# Substitutions in a minibinder against the VWFD domain of von Willebrand factor

Our target is the VWFD domain of bovine von Willebrand factor.

Target sequence: ARCSLFGADFINTFDESMYSFSGDCSYLLAGDCKTHSFSIVGDFQGGRRMGLSVYLGEFFDIHVFVNGTVLQGGQHVSMPYATRGLYLETEVGHHKLSSESYGFVARIDGSGNFQILLSDRHFNKTCGLCGDFNIFAEDDFRTQEGTLTSDPYDFANSWALSSEEQRCP

Starting minibinder: MSLKERLRRLYLRIRIRSALSKGGDMREEIAKLNYSPEDKLEAAESLRKKFKEGSNRYRRLSKQIAVQRELIAQ

A model of the two together, with the target as the first chain:
């Protein structure tokens, strides 16, 4: 299944629900919301998609920015890069993060186009801006609290990585 | 607070929400989670704000908030 973030602010979910959203925080795009084994996060600034980050468990993070910079645990890394079942490589026109063991592929290019592919084993186990991956487009707008909304901004902002002290980091 | 910690707290809210949806006594399900009582309190308070006072979900979350406050007081 594929989720795409493209154009000025378009998002097409795993369940083929399409909506517009522009924000300035970091947002959970897709993750294993049953066991929390992986999280794919979209990093926005000023309404622009600026980077794509992968978290594996509590202690591992890797960040790929639209300018091509790659940071693992805050340190610059060279491509190709492999660790913990995750493989990063440069393809023509984009960077690709892939993991057979975690069951995902994520792509990011310099224009802020993101593409996320999930293995079918994640069916009905994901959450975030890419929807809940259950084949039903009409229930993709489920907020972090579990309620359905008709407003894509209410939906999308519920998945922001925010705190009461500071909404965006 | 770092993005990693914000993500960790997001998943805590999802786990509490899941326990809430199952019915029954959610105390044991929440106690098993490897989070501090302070984190559990904050997550339950955040979730409770989204439910109507007097609703079953509001009451069940209020009980968990009381449990966590008691644990913190020790």

Every structure and binding outcome we discuss comes from computational prediction, not from measurement.

## L to M at position 10, R to D at position 15

We begin in the binder's first helix, where L10 rests against the target's Q144 and W159, and R15 against its H36.

This mutant ranks better than the starting design and becomes our parent sequence. M10 keeps both neighbors and also reaches the target's L28 and L161, while D15 hydrogen-bonds to H36. Flexible methionine may fill this largely hydrophobic patch more fully, though either substitution could account for the gain.

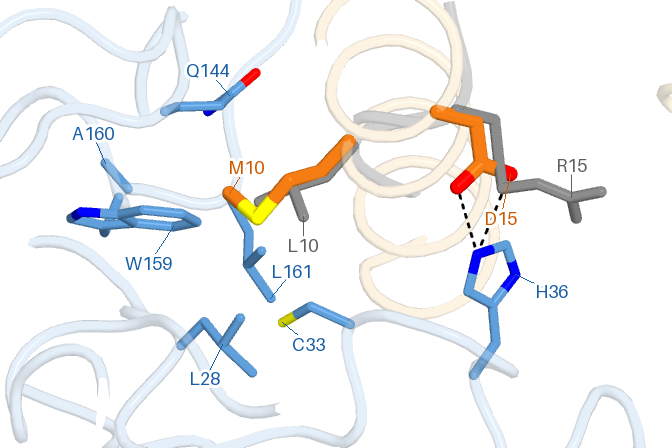
L to M at position 10 and R to D at position 15 near target L28, H36, W159 and L161, with old side chains gray, new ones orange and target residues blue. Each close-up shows one of several predicted models, with close polar atoms joined by dashes; the text follows the consensus of the predictions, so the two can differ.

## Y to L at position 11, L to R at position 47

The binder's Y11 touches target C33 and H36 and hydrogen-bonds to S39 and the F38 backbone. L47, in its third helix, meets target E145.

The pair is predicted to weaken binding greatly. L11 retains only H36, and R47 bonds to the E145 backbone. The whole binder shifts, and its R6 loses backbone bonds to target Q166 and R167, so we cannot pin the damage on either substitution.

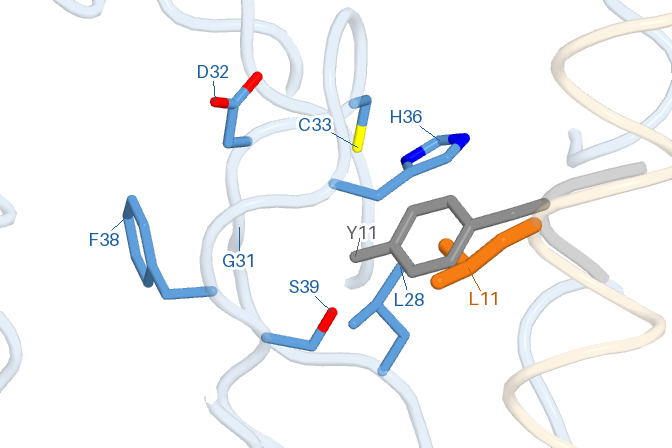
Y to L at position 11, beside target C33, H36, F38 and S39.

## K to D at position 4, R to K at position 6

Binder K4 lies against target Y55 and forms a salt bridge with D61. R6 contacts the target's L161, S162 and P169 and bonds to the backbone of L161, Q166 and R167.

The mutant scores below the parent sequence. D4 gives up the salt bridge, and K6 loses the backbone bonds. Both plausibly matter: aspartate brings negative charge near an acidic loop, and lysine lacks arginine's broad array of hydrogen-bond donors.

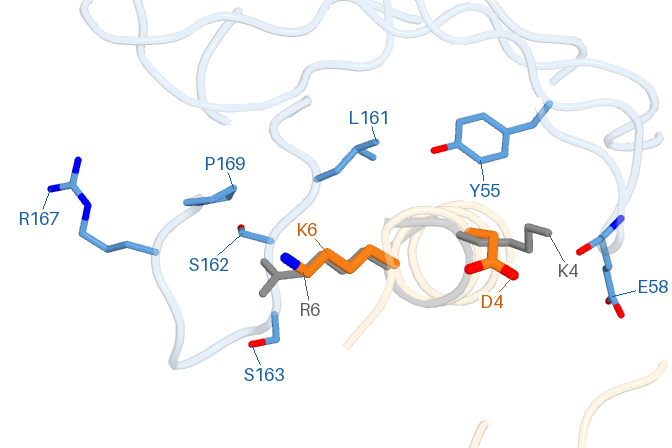
K to D at position 4 and R to K at position 6, with target Y55, E58, L161 and R167.

## L to Q at position 3, Y to I at position 11, S to E at position 21

Binder L3 sits against target S26, L161 and P169. Y11 has the contacts around H36 we just saw, and S21 has no consistent partner.

This combination outperforms the parent sequence in silico and replaces it. Q3 hydrogen-bonds to the target's S26, D43, S53 and Y55, polar groups that leucine cannot satisfy. I11 touches only H36, and E21 grazes G146. The glutamine network is an attractive explanation, although it isn't tested alone. Notice, too, that tyrosine at position 11 is dispensable in this combination.

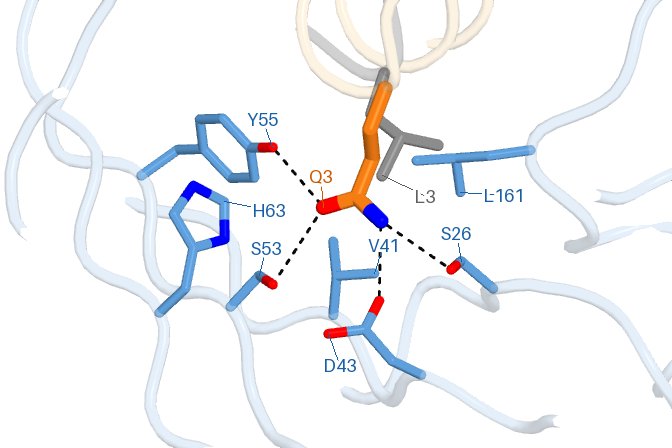
L to Q at position 3, among target S26, D43, S53 and Y55.

## M to L at position 10, D to A at position 15

Binder M10 nestles among target L28, Q144, W159 and L161, while D15 touches and hydrogen-bonds to H36.

The result ranks worse, so we keep the parent sequence. L10 no longer reaches W159 or L161, and A15 has no lasting contact. Poorer hydrophobic filling, the missing bond or both may be responsible.

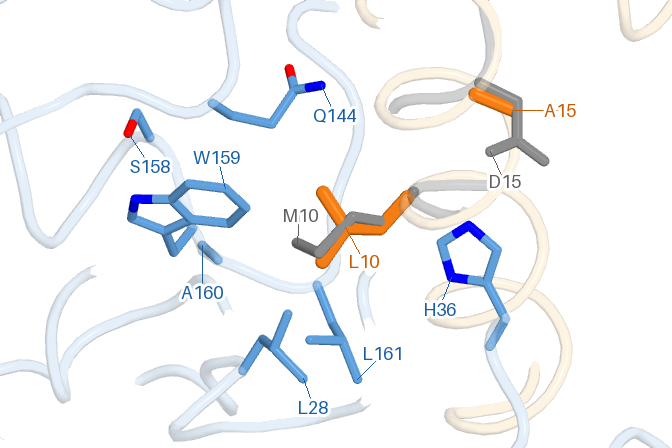
M to L at position 10 and D to A at position 15, near target L28, H36, W159 and L161.

## Q to M at position 3, R to Y at position 13

Binder Q3 holds its polar network, and R13 hydrogen-bonds to target Q144.

In silico, this mutant underperforms. M3 fits against the target's S26, Y55, L161 and P169, and Y13 against Q144 and E145, but neither keeps its predecessor's hydrogen bonds. Extra nonpolar contact seems a poor substitute for them.

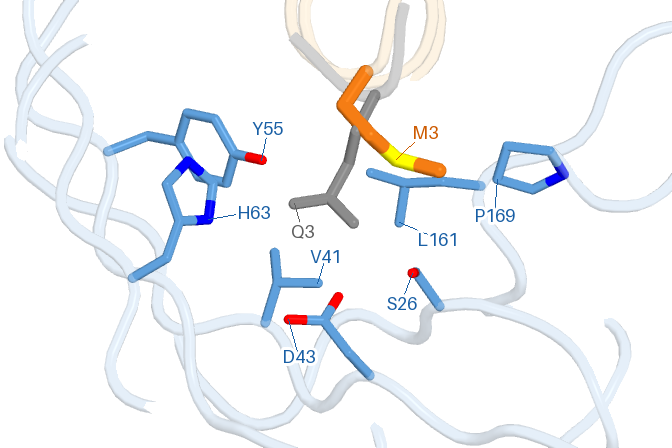
Q to M at position 3, with target S26, D43, Y55, L161 and P169.

## R to K at position 8, R to K at position 17

The binder's R8 only brushes target E58, and its R17 lies along E145.

The ranking is essentially unchanged, and the parent sequence stays. K8 forms a salt bridge with E58, and K17 still meets E145. Keeping a long, positive side chain beside these glutamates may be enough.

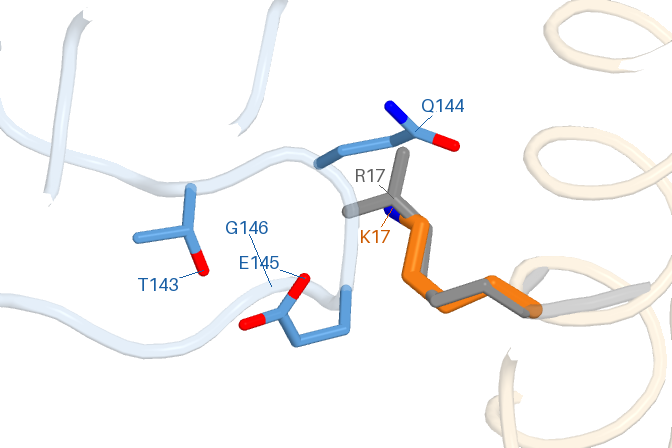
R to K at position 17, beside target Q144, E145 and G146.

## R to F at position 6, M to Y at position 10

Binder R6 bonds to target Q166 and the L161 backbone. M10, a helical turn away, also touches L161, along with L28, Q144 and W159.

This mutant scores far below the parent sequence, and the model cannot place it reliably on the target. We have no contacts to interpret, though rigid rings might crowd a surface that accommodates flexible chains.

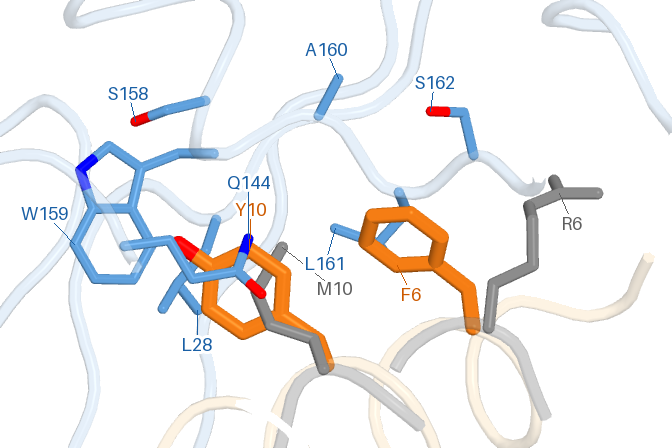
R to F at position 6 and M to Y at position 10, laid onto the parent sequence's pose near target L28, W159 and L161.

## R to I at position 8, R to L at position 17, K to F at position 50

Binder R8 is at the fringe of target E58, while R17 and K50 both touch E145.

Here the predicted weakening is large. The new residues keep the same neighbors, although binder R13 loses some contact with target Q144. Contacts explain little; my inference is that stripping positive charge from beside these glutamates is costly.

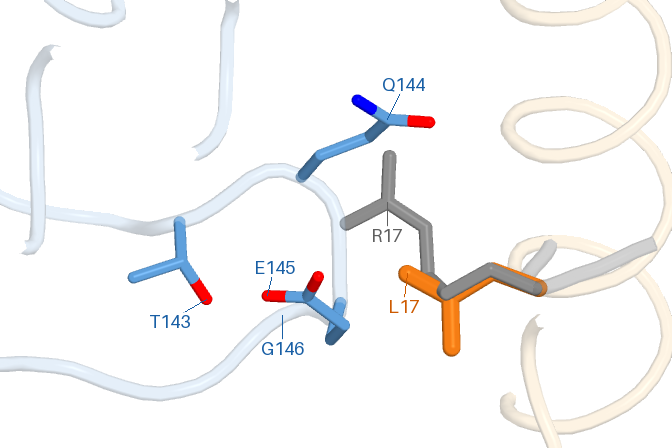
R to L at position 17, next to target Q144, E145 and G146.

## I to T at position 11, D to A at position 15, K to M at position 50

Binder I11 and D15 both meet target H36, D15 with a hydrogen bond. K50 rests on target E145.

The mutant ranks worse. T11 and M50 retain their neighbors, but A15 hardly reaches H36. Both mutants with A15 underperform, which suggests that the bond is useful, though other substitutions accompany it each time.

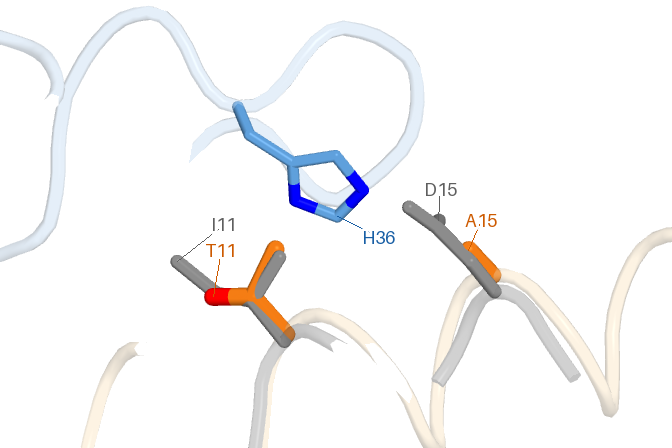
I to T at position 11 and D to A at position 15, beside target H36.

## R to P at position 6, L to V at position 47

Again we have binder R6, bonded to target L161 and Q166, and binder L47, against E145.

This pair falls far below the parent sequence in silico. P6 only touches L161, V47 scarcely reaches E145, and binder Q3 loses its bonds to target S26, D43 and S53. Proline lacks a backbone NH and may distort the helix that positions Q3.

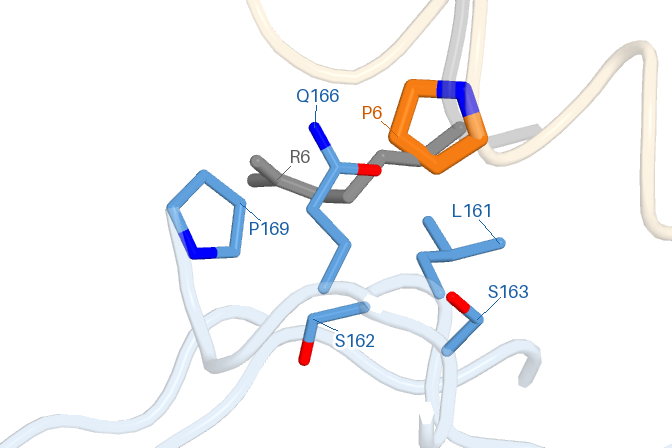
R to P at position 6, near target L161, S162 and Q166.

## L to H at position 7, K to R at position 49

Binder L7 lies across target S39, Y55 and L161, and K49 forms a salt bridge with E164.

The mutant scores level with the parent sequence, which we retain. H7 keeps those neighbors and adds a hydrogen bond to S39, while R49 has no steady partner. Gains and losses may cancel, or both may be small.

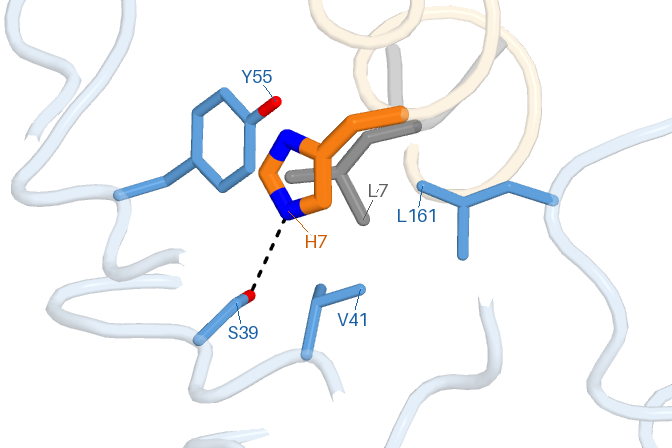
L to H at position 7, with target S39, Y55 and L161.

## R to Q at position 6, R to K at position 8, L to Y at position 47

Binder R6 has its bonds to target L161 and Q166, R8 skims E58, and L47 meets E145.

Together these substitutions rank much worse. Q6 loses the bonds, K8 forms a salt bridge with E58, and Y47 leaves the interface. Binder R13 also loses its bond to target Q144. Since K8 was tolerated earlier, suspicion falls on positions 6 and 47.

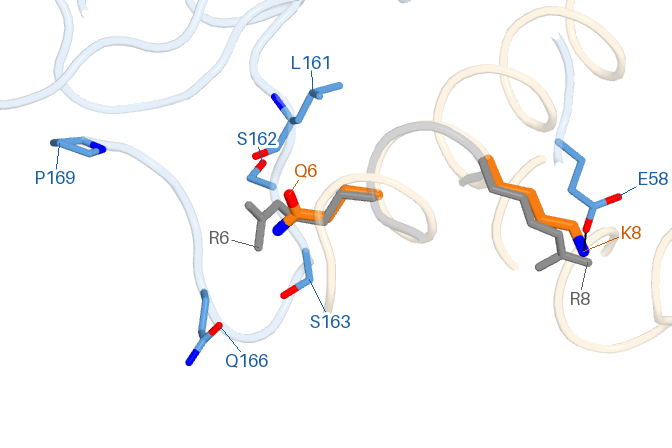
R to Q at position 6 and R to K at position 8, with target E58, L161 and Q166.

## R to Y at position 8, R to L at position 57

Binder R8 has only its glancing contact with target E58. R57, in the fourth helix, has no regular partner.

The mutant underperforms by a wide margin in silico. Neither new residue engages the target, and binder R13, I14 and K49 lose contacts. The local contacts don't explain so large a drop; lost positive charge or a disturbed fold might.

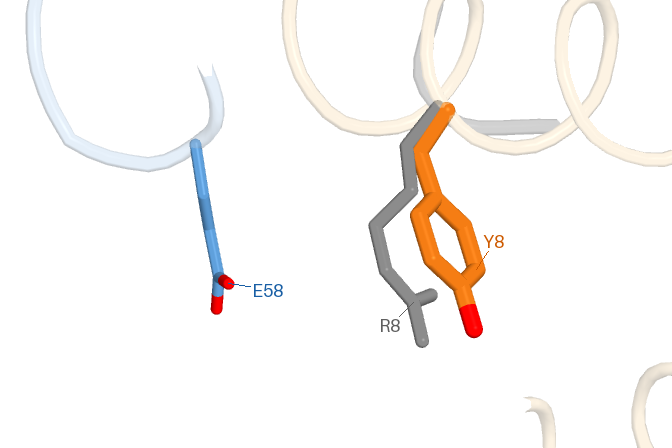
R to Y at position 8, near target E58.

## K to Q at position 4, I to T at position 14

Binder K4 touches target Y55 and bonds to the E58 backbone. I14 sits against the target's H36 and W159.

These substitutions are predicted to weaken binding. Q4 preserves the contacts but not the charge, and T14 trades both rings for a hydrogen bond to target Q144. Losing hydrophobic cover over W159 may contribute, as may the lost charge.

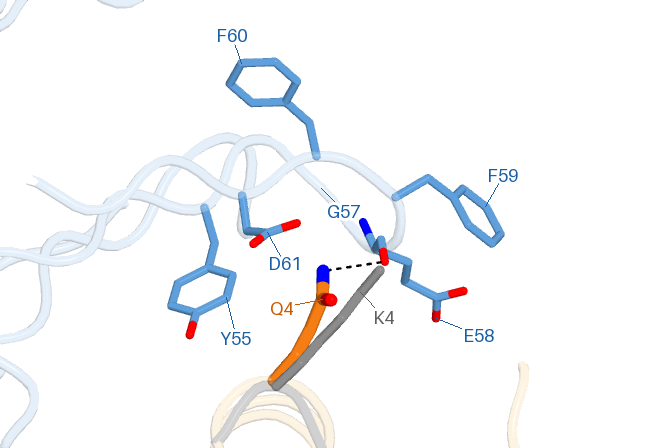
K to Q at position 4, beside target Y55, E58 and D61.

## R to T at position 13, R to E at position 17

Binder R13 hydrogen-bonds to target Q144, and R17 runs alongside E145.

The pair scores below the parent sequence. T13 touches Q144 without bonding, and E17 lies against E145 and G146. The missing bond and repulsion between the glutamates are both reasonable explanations.

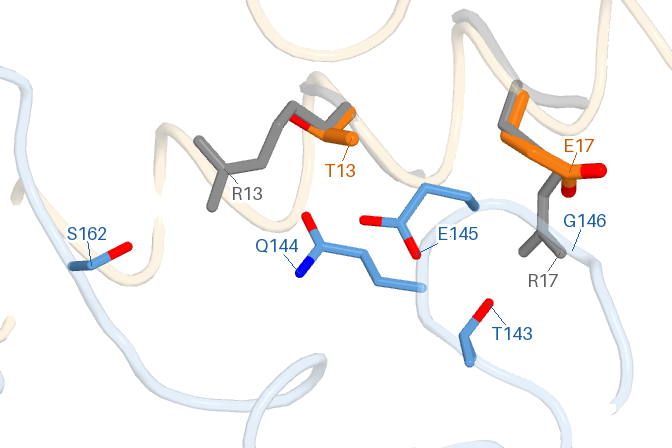
R to T at position 13 and R to E at position 17, with target Q144, E145 and G146.

## S to N at position 18, E to R at position 42

Neither binder S18, in the first helix, nor E42, in the third, makes a persistent contact with the target.

This mutant ranks better and becomes the parent sequence. N18 hydrogen-bonds to the backbone of target C33, presumably because asparagine reaches farther than serine. R42 stays clear of the target but could help through overall charge or the binder's fold.

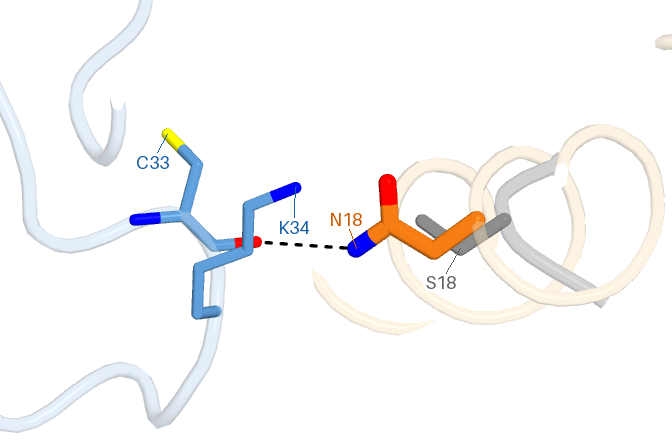
S to N at position 18, beside target C33 and K34.

## I to M at position 11, R to K at position 17, E to Q at position 21

Binder I11 touches target H36. R17 now bonds to the Q144 backbone and contacts E145 and G146, while E21 just brushes G146.

We see no clear change in rank, so the parent sequence stands. M11 stays on H36 and adds a bond through its own backbone, K17 loses the Q144 bond, and Q21 remains peripheral. These positions appear to tolerate conservative substitutions.

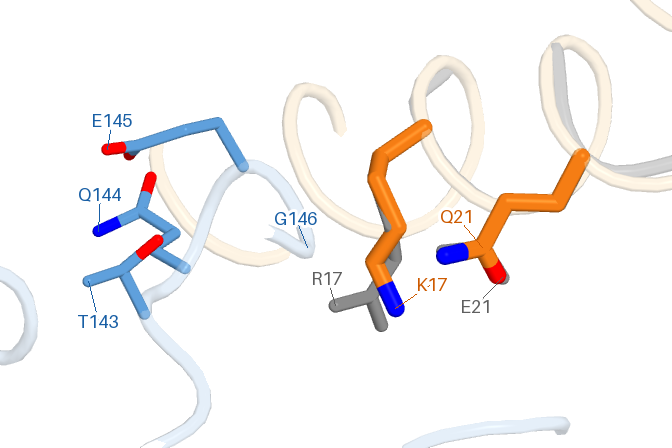
R to K at position 17 and E to Q at position 21, near target Q144, E145 and G146.

## What this target wants from a binder

Our best design carries Q3, M10, I11, D15, N18, E21 and R42 in place of the starting residues. It ranks far better than the start, and its interface is predicted with confidence.

Final sequence: MSQKERLRRMILRIDIRNALEKGGDMREEIAKLNYSPEDKLRAAESLRKKFKEGSNRYRRLSKQIAVQRELIAQ

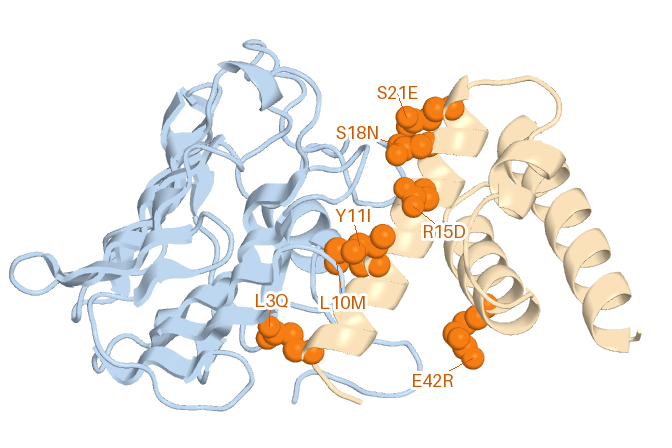
The final complex, with the target pale blue, the binder pale orange and side chains that differ from the start as orange spheres.

The binder's first helix carries most of the interface. Because substitutions always came in groups, each preference is an inference. At its center, the predictions favor hydrophobic side chains: methionine at position 10 against target L28, W159 and L161, and isoleucine at 14 against H36 and W159. Position 7 accepts leucine or histidine, and position 11 isoleucine or methionine.

Around that center, they favor well-placed hydrogen bonds: binder Q3 to target S26, D43, S53 and Y55, R6 to Q166 and the nearby backbone, R13 to Q144, D15 to H36, and N18 to the C33 backbone. They also favor positive side chains at binder positions 4, 8, 17 and 50, facing the acidic loops around target E58 and E145.

Finally, the predictions argue against removing or reversing those charges, putting proline in the first helix, or introducing aromatic rings at positions 6 and 10 together. Every mutant that replaces binder R6 or L47 ranks worse, so both are best kept.